The target is an RNA polymerase sigma-70 factor (ECF subfamily) from Anaeroplasma bactoclasticum, possibly a single domain of it: MNLEKLVVDYKAGNEKSFDKIYKETLPLVKSAILNYITDKDTVLDLIQDTYLTFVEKKESYNSHSFSAWIYTVAKNKALDYLKKKKEVLMDTTDIIPDNSISPCLTYVINKLEPNLREVFLLKVLVGYSSKKVSTSLGIDVSLVNKYYYEAKEILRKELKDYEVKWI

The starting design is an 87-residue minibinder: DSILEQVVLRVLALLEKSPDEGDEAFAELYQIVKRYIEIFDSGDVTEDDIKDFAKELKKSLRKYANGDSDFLDFLFALIYLVVQFDD

This is the structural model for those sequences.
Amino acid sequence: MNLEKLVVDYKAGNEKSFDKIYKETLPLVKSAILNYITDKDTVLDLIQDTYLTFVEKKESYNSHSFSAWIYTVAKNKALDYLKKKKEVLMDTTDIIPDNSISPCLTYVINKLEPNLREVFLLKVLVGYSSKKVSTSLGIDVSLVNKYYYEAKEILRKELKDYEVKWI
Amino acid sequence: DSILEQVVLRVLALLEKSPDEGDEAFAELYQIVKRYIEIFDSGDVTEDDIKDFAKELKKSLRKYANGDSDFLDFLFALIYLVVQFDD
């Protein structure tokens, strides 16, 4: 499916194109947010905000790459949320409880350094090939392969230690 | 019980907790999980069978995890399979 054509069709008034755009890009939007946020209600809210931004700004969309654009929008929504949350929390010395979807998912996300995490989620959740990750993130395919392998090795070791708790 | 069987039972529990009978991806995943449980109960499971099933389960989990409901609970199962069954 040609995502750029779907966006053109949507801007021209074809409402069915939005549903296809949503289905095609939802994994990517989820991946962008999950790099930073594991709270279920917050993730769902930021997904909604991301698509509302697309609807509101469809006329100003840059035609370079819609996938890159909406990924960036989703990432910025997550980062803005974290900045706002940090400003609220600066007035306390207490450890802030993490209201996450699953302790095991939060555990996995937190074990990976940001660069490893981003590659891992694009490969696993979105199902991107290493070549697609490479073009999407602007890094060499060899580095993508290295990061993905390192992420799996880290998680394999960590999940062995917590295997009994999840199952 | 193998690690794969434990993942399958967890996925089954998640599917039964929040049934989505009208969803094609839910139905596909549910049938894959039920078939796998029957195969493991038979006791005649080869290494190639396990490998093929893990691949099928990962693909179906990714498809369902990218749907609208409770997807994040299934994401952990997908991650676990990817890490434990390296292709």

The site is largely helical. It includes a nonpolar stretch formed by the target's L105, F120, V124, L125 and L159, with W166 nearby in a loop, and the positively charged K30, K40, K152 and R156. The binder lays helix 4 along this surface, with further contacts from helices 1 and 3 and from its loops.

All structures and outcomes here are computed, so every change in binding is a prediction rather than a measurement. Each trial makes a substitution in the binder and is compared with the working design, the best one so far.

What does R10H do in helix 1?

Prediction: Affinity is expected to increase. R10 rests against the target's W166, and H10 keeps that contact, while binder V83 loses touch with target L159. A compact aromatic ring may suit the tryptophan better than a long, flexible cation, though the contacts alone do not explain the gain. R10H enters the working design.

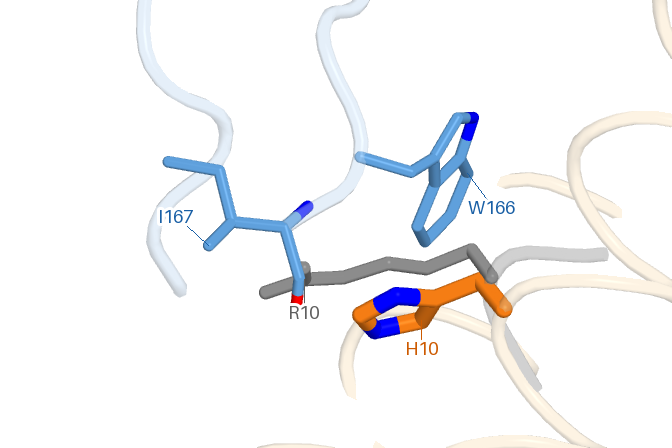
R10H near the target's W166 and I167, with the old side chain in gray, the new one in orange and target residues in blue. Throughout, dashed lines are the polar contacts of just the one model drawn; some don't hold up in repeat predictions, and the text doesn't count them.

How does F76E fare in helix 4?

Prediction: The substitution is neutral for modelled binding. F76 lies against the target's P103, C104, V108 and W166. Glutamate keeps C104, touches L105 and hydrogen-bonds to S102, and binder V83 regains target L159. The new contacts may offset the loss of the ring. The working design keeps F76.

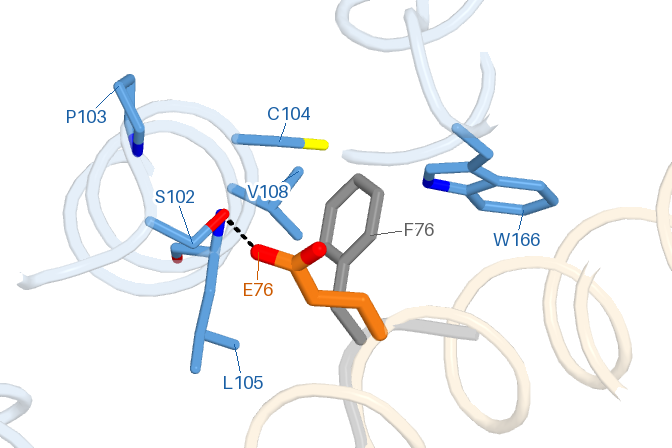
F76E among the target's S102, P103, C104, L105, V108 and W166.

What follows from R62N in helix 3?

Prediction: There is a large predicted loss. R62 hydrogen-bonds to the backbone of the target's V124 and lies against L125 and G127. With asparagine, the binder cannot be placed reliably on the target. The shorter side chain can still donate hydrogen bonds, but probably lacks the reach for this one. R62 stays.

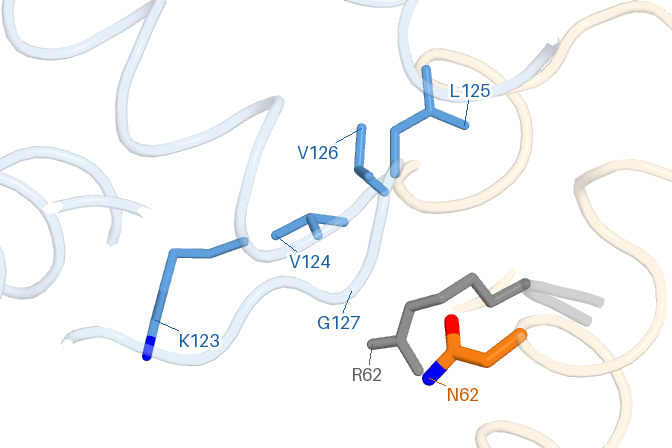
R62N overlaid on the working design's pose, beside target residues K123 to G127.

And D70E, in the loop before helix 4?

Prediction: Predicted affinity decreases sharply. D70 forms a salt bridge with the target's K40, whereas E70 holds no lasting contact. Farther away, binder D86 trades its salt bridge with target K152 for a hydrogen bond to Y148. The charge is unchanged, so the extra methylene presumably puts the carboxylate in the wrong place. D70 is retained.

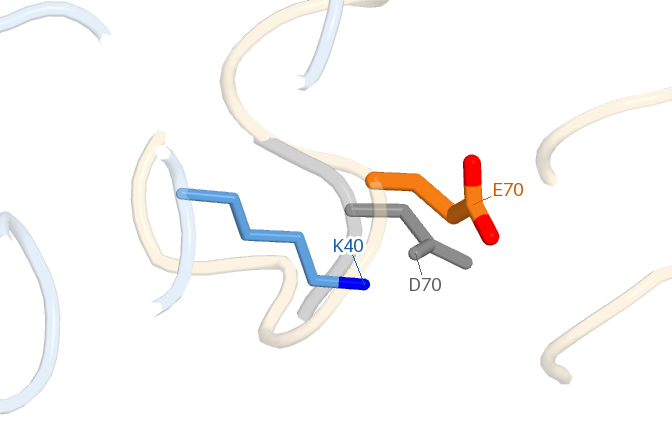
D70E and the target's K40.

What happens with R62E?

Prediction: This variant scores far below the working design, and its position on the target is uncertain. Arginine donates a hydrogen bond to the backbone of target V124, which a negatively charged carboxylate cannot do. As with asparagine, losing that long donor is a likely cause. The substitution is dropped.

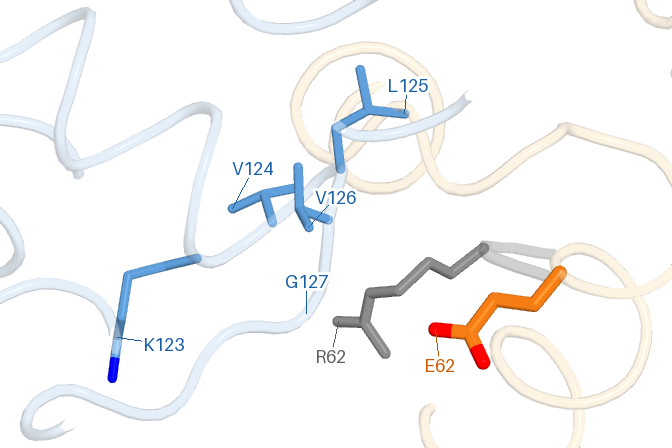
R62E laid onto the working design's pose, next to the target's V124, L125 and G127.

What is the effect of N66E, near the end of helix 3?

Prediction: It is expected to hurt. N66 touches the target's P27, hydrogen-bonds to the backbone of L125, and bonds to K30 through its own backbone. Glutamate keeps only P27, plausibly because it lacks the amide donor. Helix 4 is affected too: binder Y80 leaves target L159 and W166, and binder D86 loses target K152, although binder V83 picks up target F120 and L159. N66 remains.

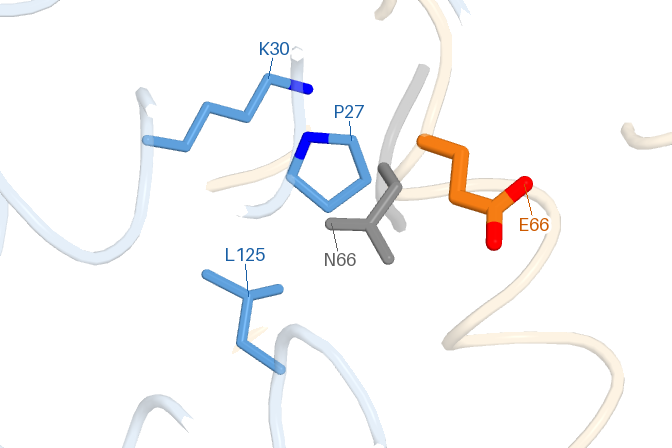
N66E with the target's P27, K30 and L125.

What comes of F76I?

Prediction: The substitution is predicted to be strongly deleterious. Where phenylalanine meets the target's P103, C104, V108 and W166, isoleucine yields no dependable arrangement of the complex. Losing the ring cannot be the whole reason, since glutamate is tolerated. Isoleucine branches next to the backbone, which may crowd this spot or sit less well in the helix. F76 stays.

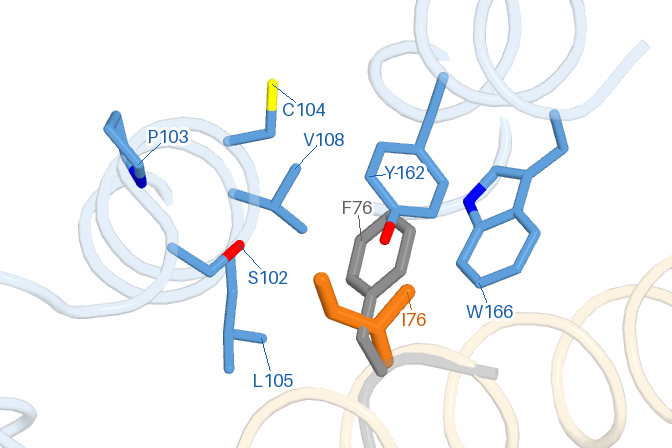
F76I amid the target's P103, C104, L105, V108, Y162 and W166.

How about D86H, in the binder's C-terminal loop?

Prediction: A large loss of affinity is predicted. D86 forms salt bridges with the target's K152 and R156, and the histidine variant has no well-defined binding position. A mostly uncharged ring is probably a poor replacement for a carboxylate between these cations. The working design keeps D86.

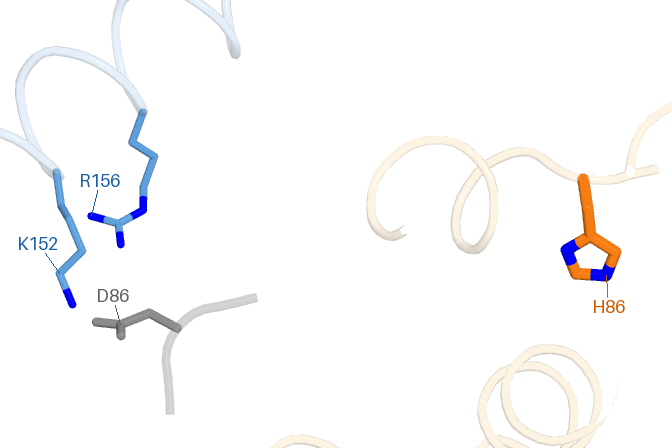
D86H superimposed on the working design's pose, by the target's K152 and R156.

What does L72F do near the start of helix 4?

Prediction: Modelled affinity is essentially unchanged. Leucine touches the target's K40 and L105, and phenylalanine keeps both while reaching V43 and I101. There appears to be room for a larger nonpolar group, but filling it brings no clear benefit. L72 is kept.

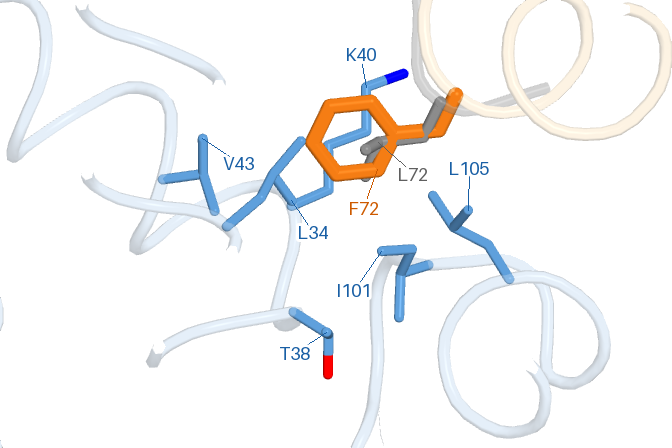
L72F with the target's L34, T38, K40, V43, I101 and L105.

What happens when G67V is made at the end of helix 3?

Prediction: It is expected to hurt badly. The backbone of G67 hydrogen-bonds to the target's K30, and with valine the complex can no longer be modelled with confidence. Glycine often ends a helix with backbone angles that valine adopts poorly, so the substitution may distort the turn that faces K30. G67 stays.

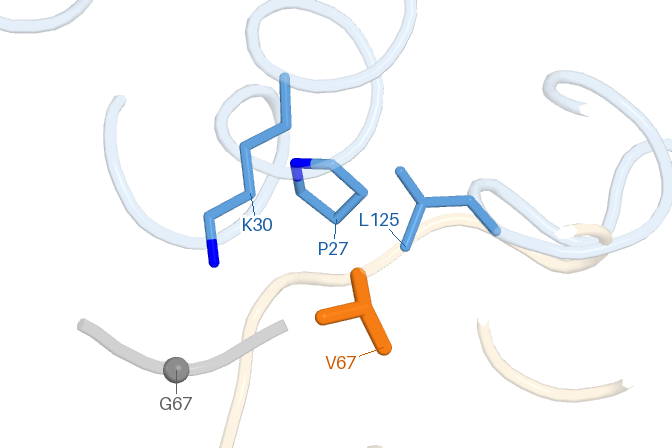
G67V set onto the working design's pose, near the target's P27, K30 and L125.

How does F71L fare in helix 4?

Prediction: Predicted affinity falls steeply. The F71 ring nestles against the target's K30, L34 and V43, while the leucine variant finds no convincing placement. Leucine is also nonpolar, so that property alone seems insufficient, although one substitution cannot show that the ring is required. F71 is retained.

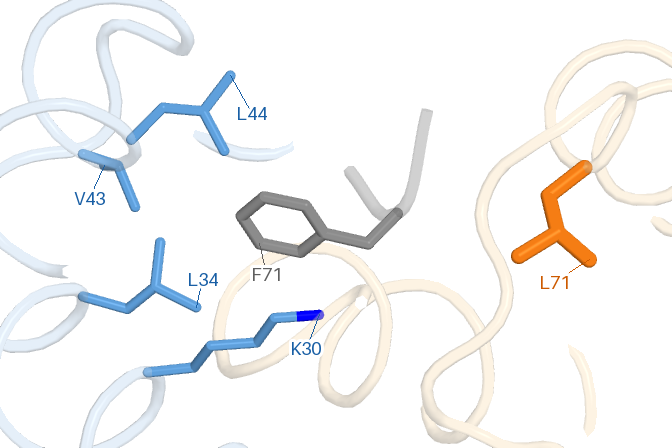
F71L overlaid on the working design's pose, with the target's K30, L34, V43 and L44.

What is the result of R62Y?

Prediction: This is a large predicted loss, with no trustworthy model of the bound state. Tyrosine is long and can donate a hydrogen bond, but its rigid ring may be unable to follow arginine's path past target L125 and G127 to the V124 backbone. Together with asparagine and glutamate, it suggests a need for a long, flexible, positively charged donor. R62 remains.

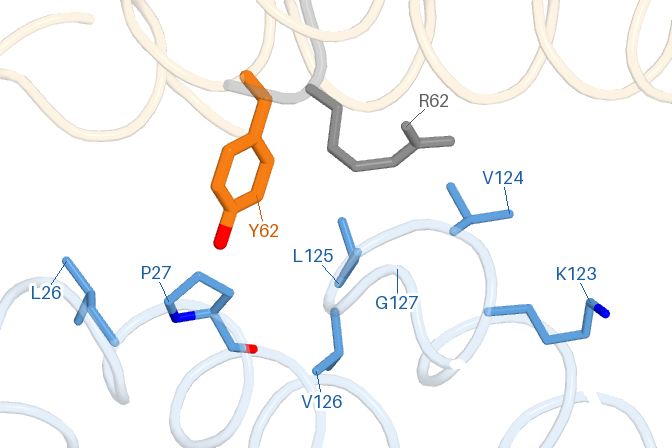
R62Y beside the target's L26, P27 and K123 to G127.

What does F71P do?

Prediction: It scores level with the working design. Proline gives up the ring's contacts with target L34 and V43 and only grazes K30. Binder L72, F76 and V83 gain the target's V43, V164 and F120, respectively, while binder D68 loses its hydrogen bond to target Y22 and binder D86 its salt bridge with target K152.

Proline is often comfortable at the start of a helix and may permit a repacking that leucine does not, but the contacts leave the contrast largely unexplained. The working design keeps F71.

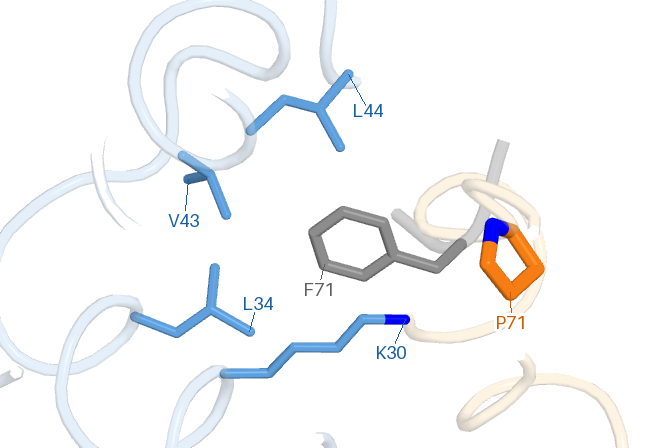
F71P with the target's K30, L34, V43 and L44.

What about Q6M in helix 1?

Prediction: The change is predicted to be neutral. Glutamine only brushes the target's V164 and W166, and methionine is similarly marginal beside E163 and W166. At the rim of the interface, a more hydrophobic side chain seems to have little to bury. Q6 stays.

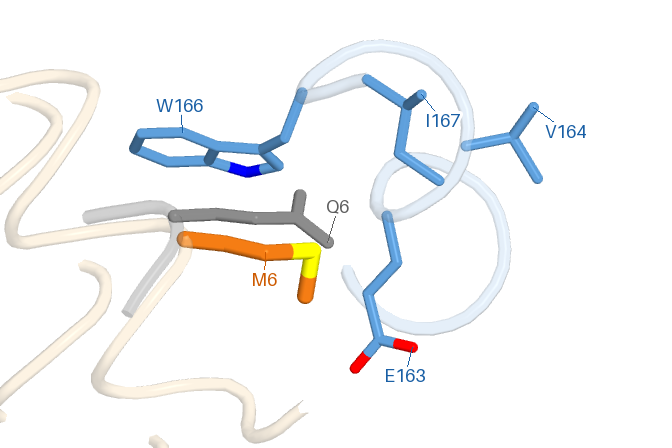
Q6M near the target's E163, V164, W166 and I167.

What is the effect of A65I in helix 3?

Prediction: There is a predicted gain. Alanine and isoleucine both hydrogen-bond to the target's K30 through the backbone, and the larger side chain adds no target contact of its own. Elsewhere, binder F76 gains target V164 and binder L75 loses target L125. Isoleucine may adjust how the binder's helices sit, but the contacts give no clear reason. A65I joins R10H in the working design.

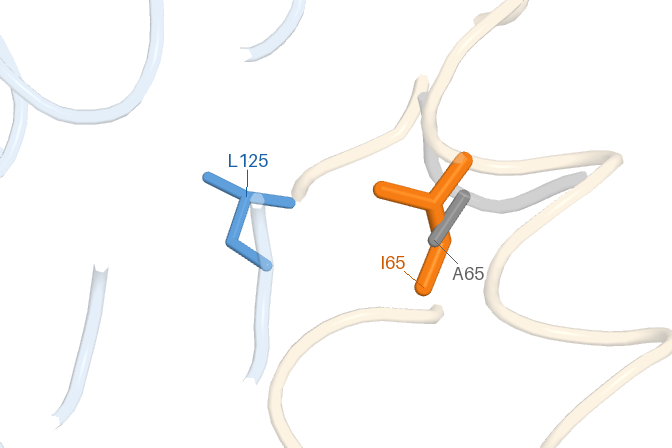
A65I and the target's L125.

How does D68S fare, in the loop after helix 3?

Prediction: The substitution is expected to help. Aspartate hydrogen-bonds to the target's Y22, whereas serine instead bonds to K30 through its backbone. A small, uncharged side chain may let the loop settle more favorably around that lysine, even at the cost of the Y22 bond. D68S is carried forward alongside R10H and A65I.

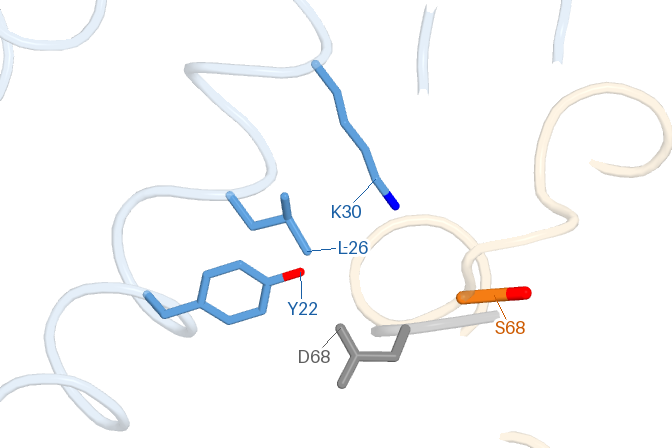
D68S with the target's Y22, L26 and K30.

What comes of F76M?

Prediction: Computed affinity stays about the same. F76 now touches the target's C104, L105, V164 and W166. Methionine keeps C104 and L105 and exchanges the others for V108, while binder V83 gains target F120. Like glutamate, and unlike isoleucine, it is unbranched next to the backbone, which may be why it fits. F76 is kept.

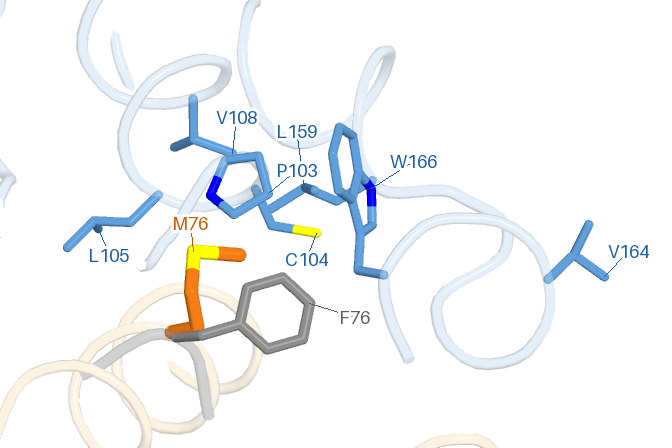
F76M among the target's C104, L105, V108, L159, V164 and W166.

The best design overall carries R10H+A65I+D68S. It scores far above the starting design in predicted binding, and its interface is modelled with confidence.

Its sequence is: DSILEQVVLHVLALLEKSPDEGDEAFAELYQIVKRYIEIFDSGDVTEDDIKDFAKELKKSLRKYINGSSDFLDFLFALIYLVVQFDD

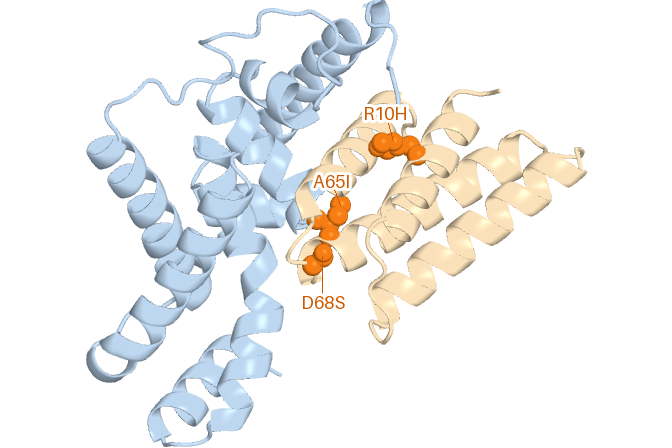
The whole final complex, with the target in pale blue, the binder in pale orange and the side chains that differ from the start as orange spheres.

What does this target want from a binder?

The predictions favor a nonpolar helix 4 held by precisely placed polar contacts. Binder F71 and L72 cover the region around target L34, and binder F76 meets target C104, L105 and W166. Binder L78, I79, Y80, V82 and V83, untested here, continue across the target's F120, V124, L155 and L159. The favored polar residues are arginine at 62 for the backbone of target V124, aspartate at 70 for target K40, and aspartate at 86 for target K152 and R156.

Around the target's K30, the predictions favor a turn built from binder I65, N66, G67 and S68, with the backbones of I65 and S68 bonding to the lysine. Beside target W166, they prefer histidine to arginine at binder position 10.

Methionine at binder position 6, proline at 71, phenylalanine at 72, and glutamate or methionine at 76 are tolerated without predicted benefit. The choices to avoid are asparagine, glutamate or tyrosine at 62, glutamate at 66 or 70, valine at 67, leucine at 71, isoleucine at 76 and histidine at 86. Similar chemistry is no guarantee: D70E keeps the charge and F71L stays nonpolar, yet both bring large predicted losses.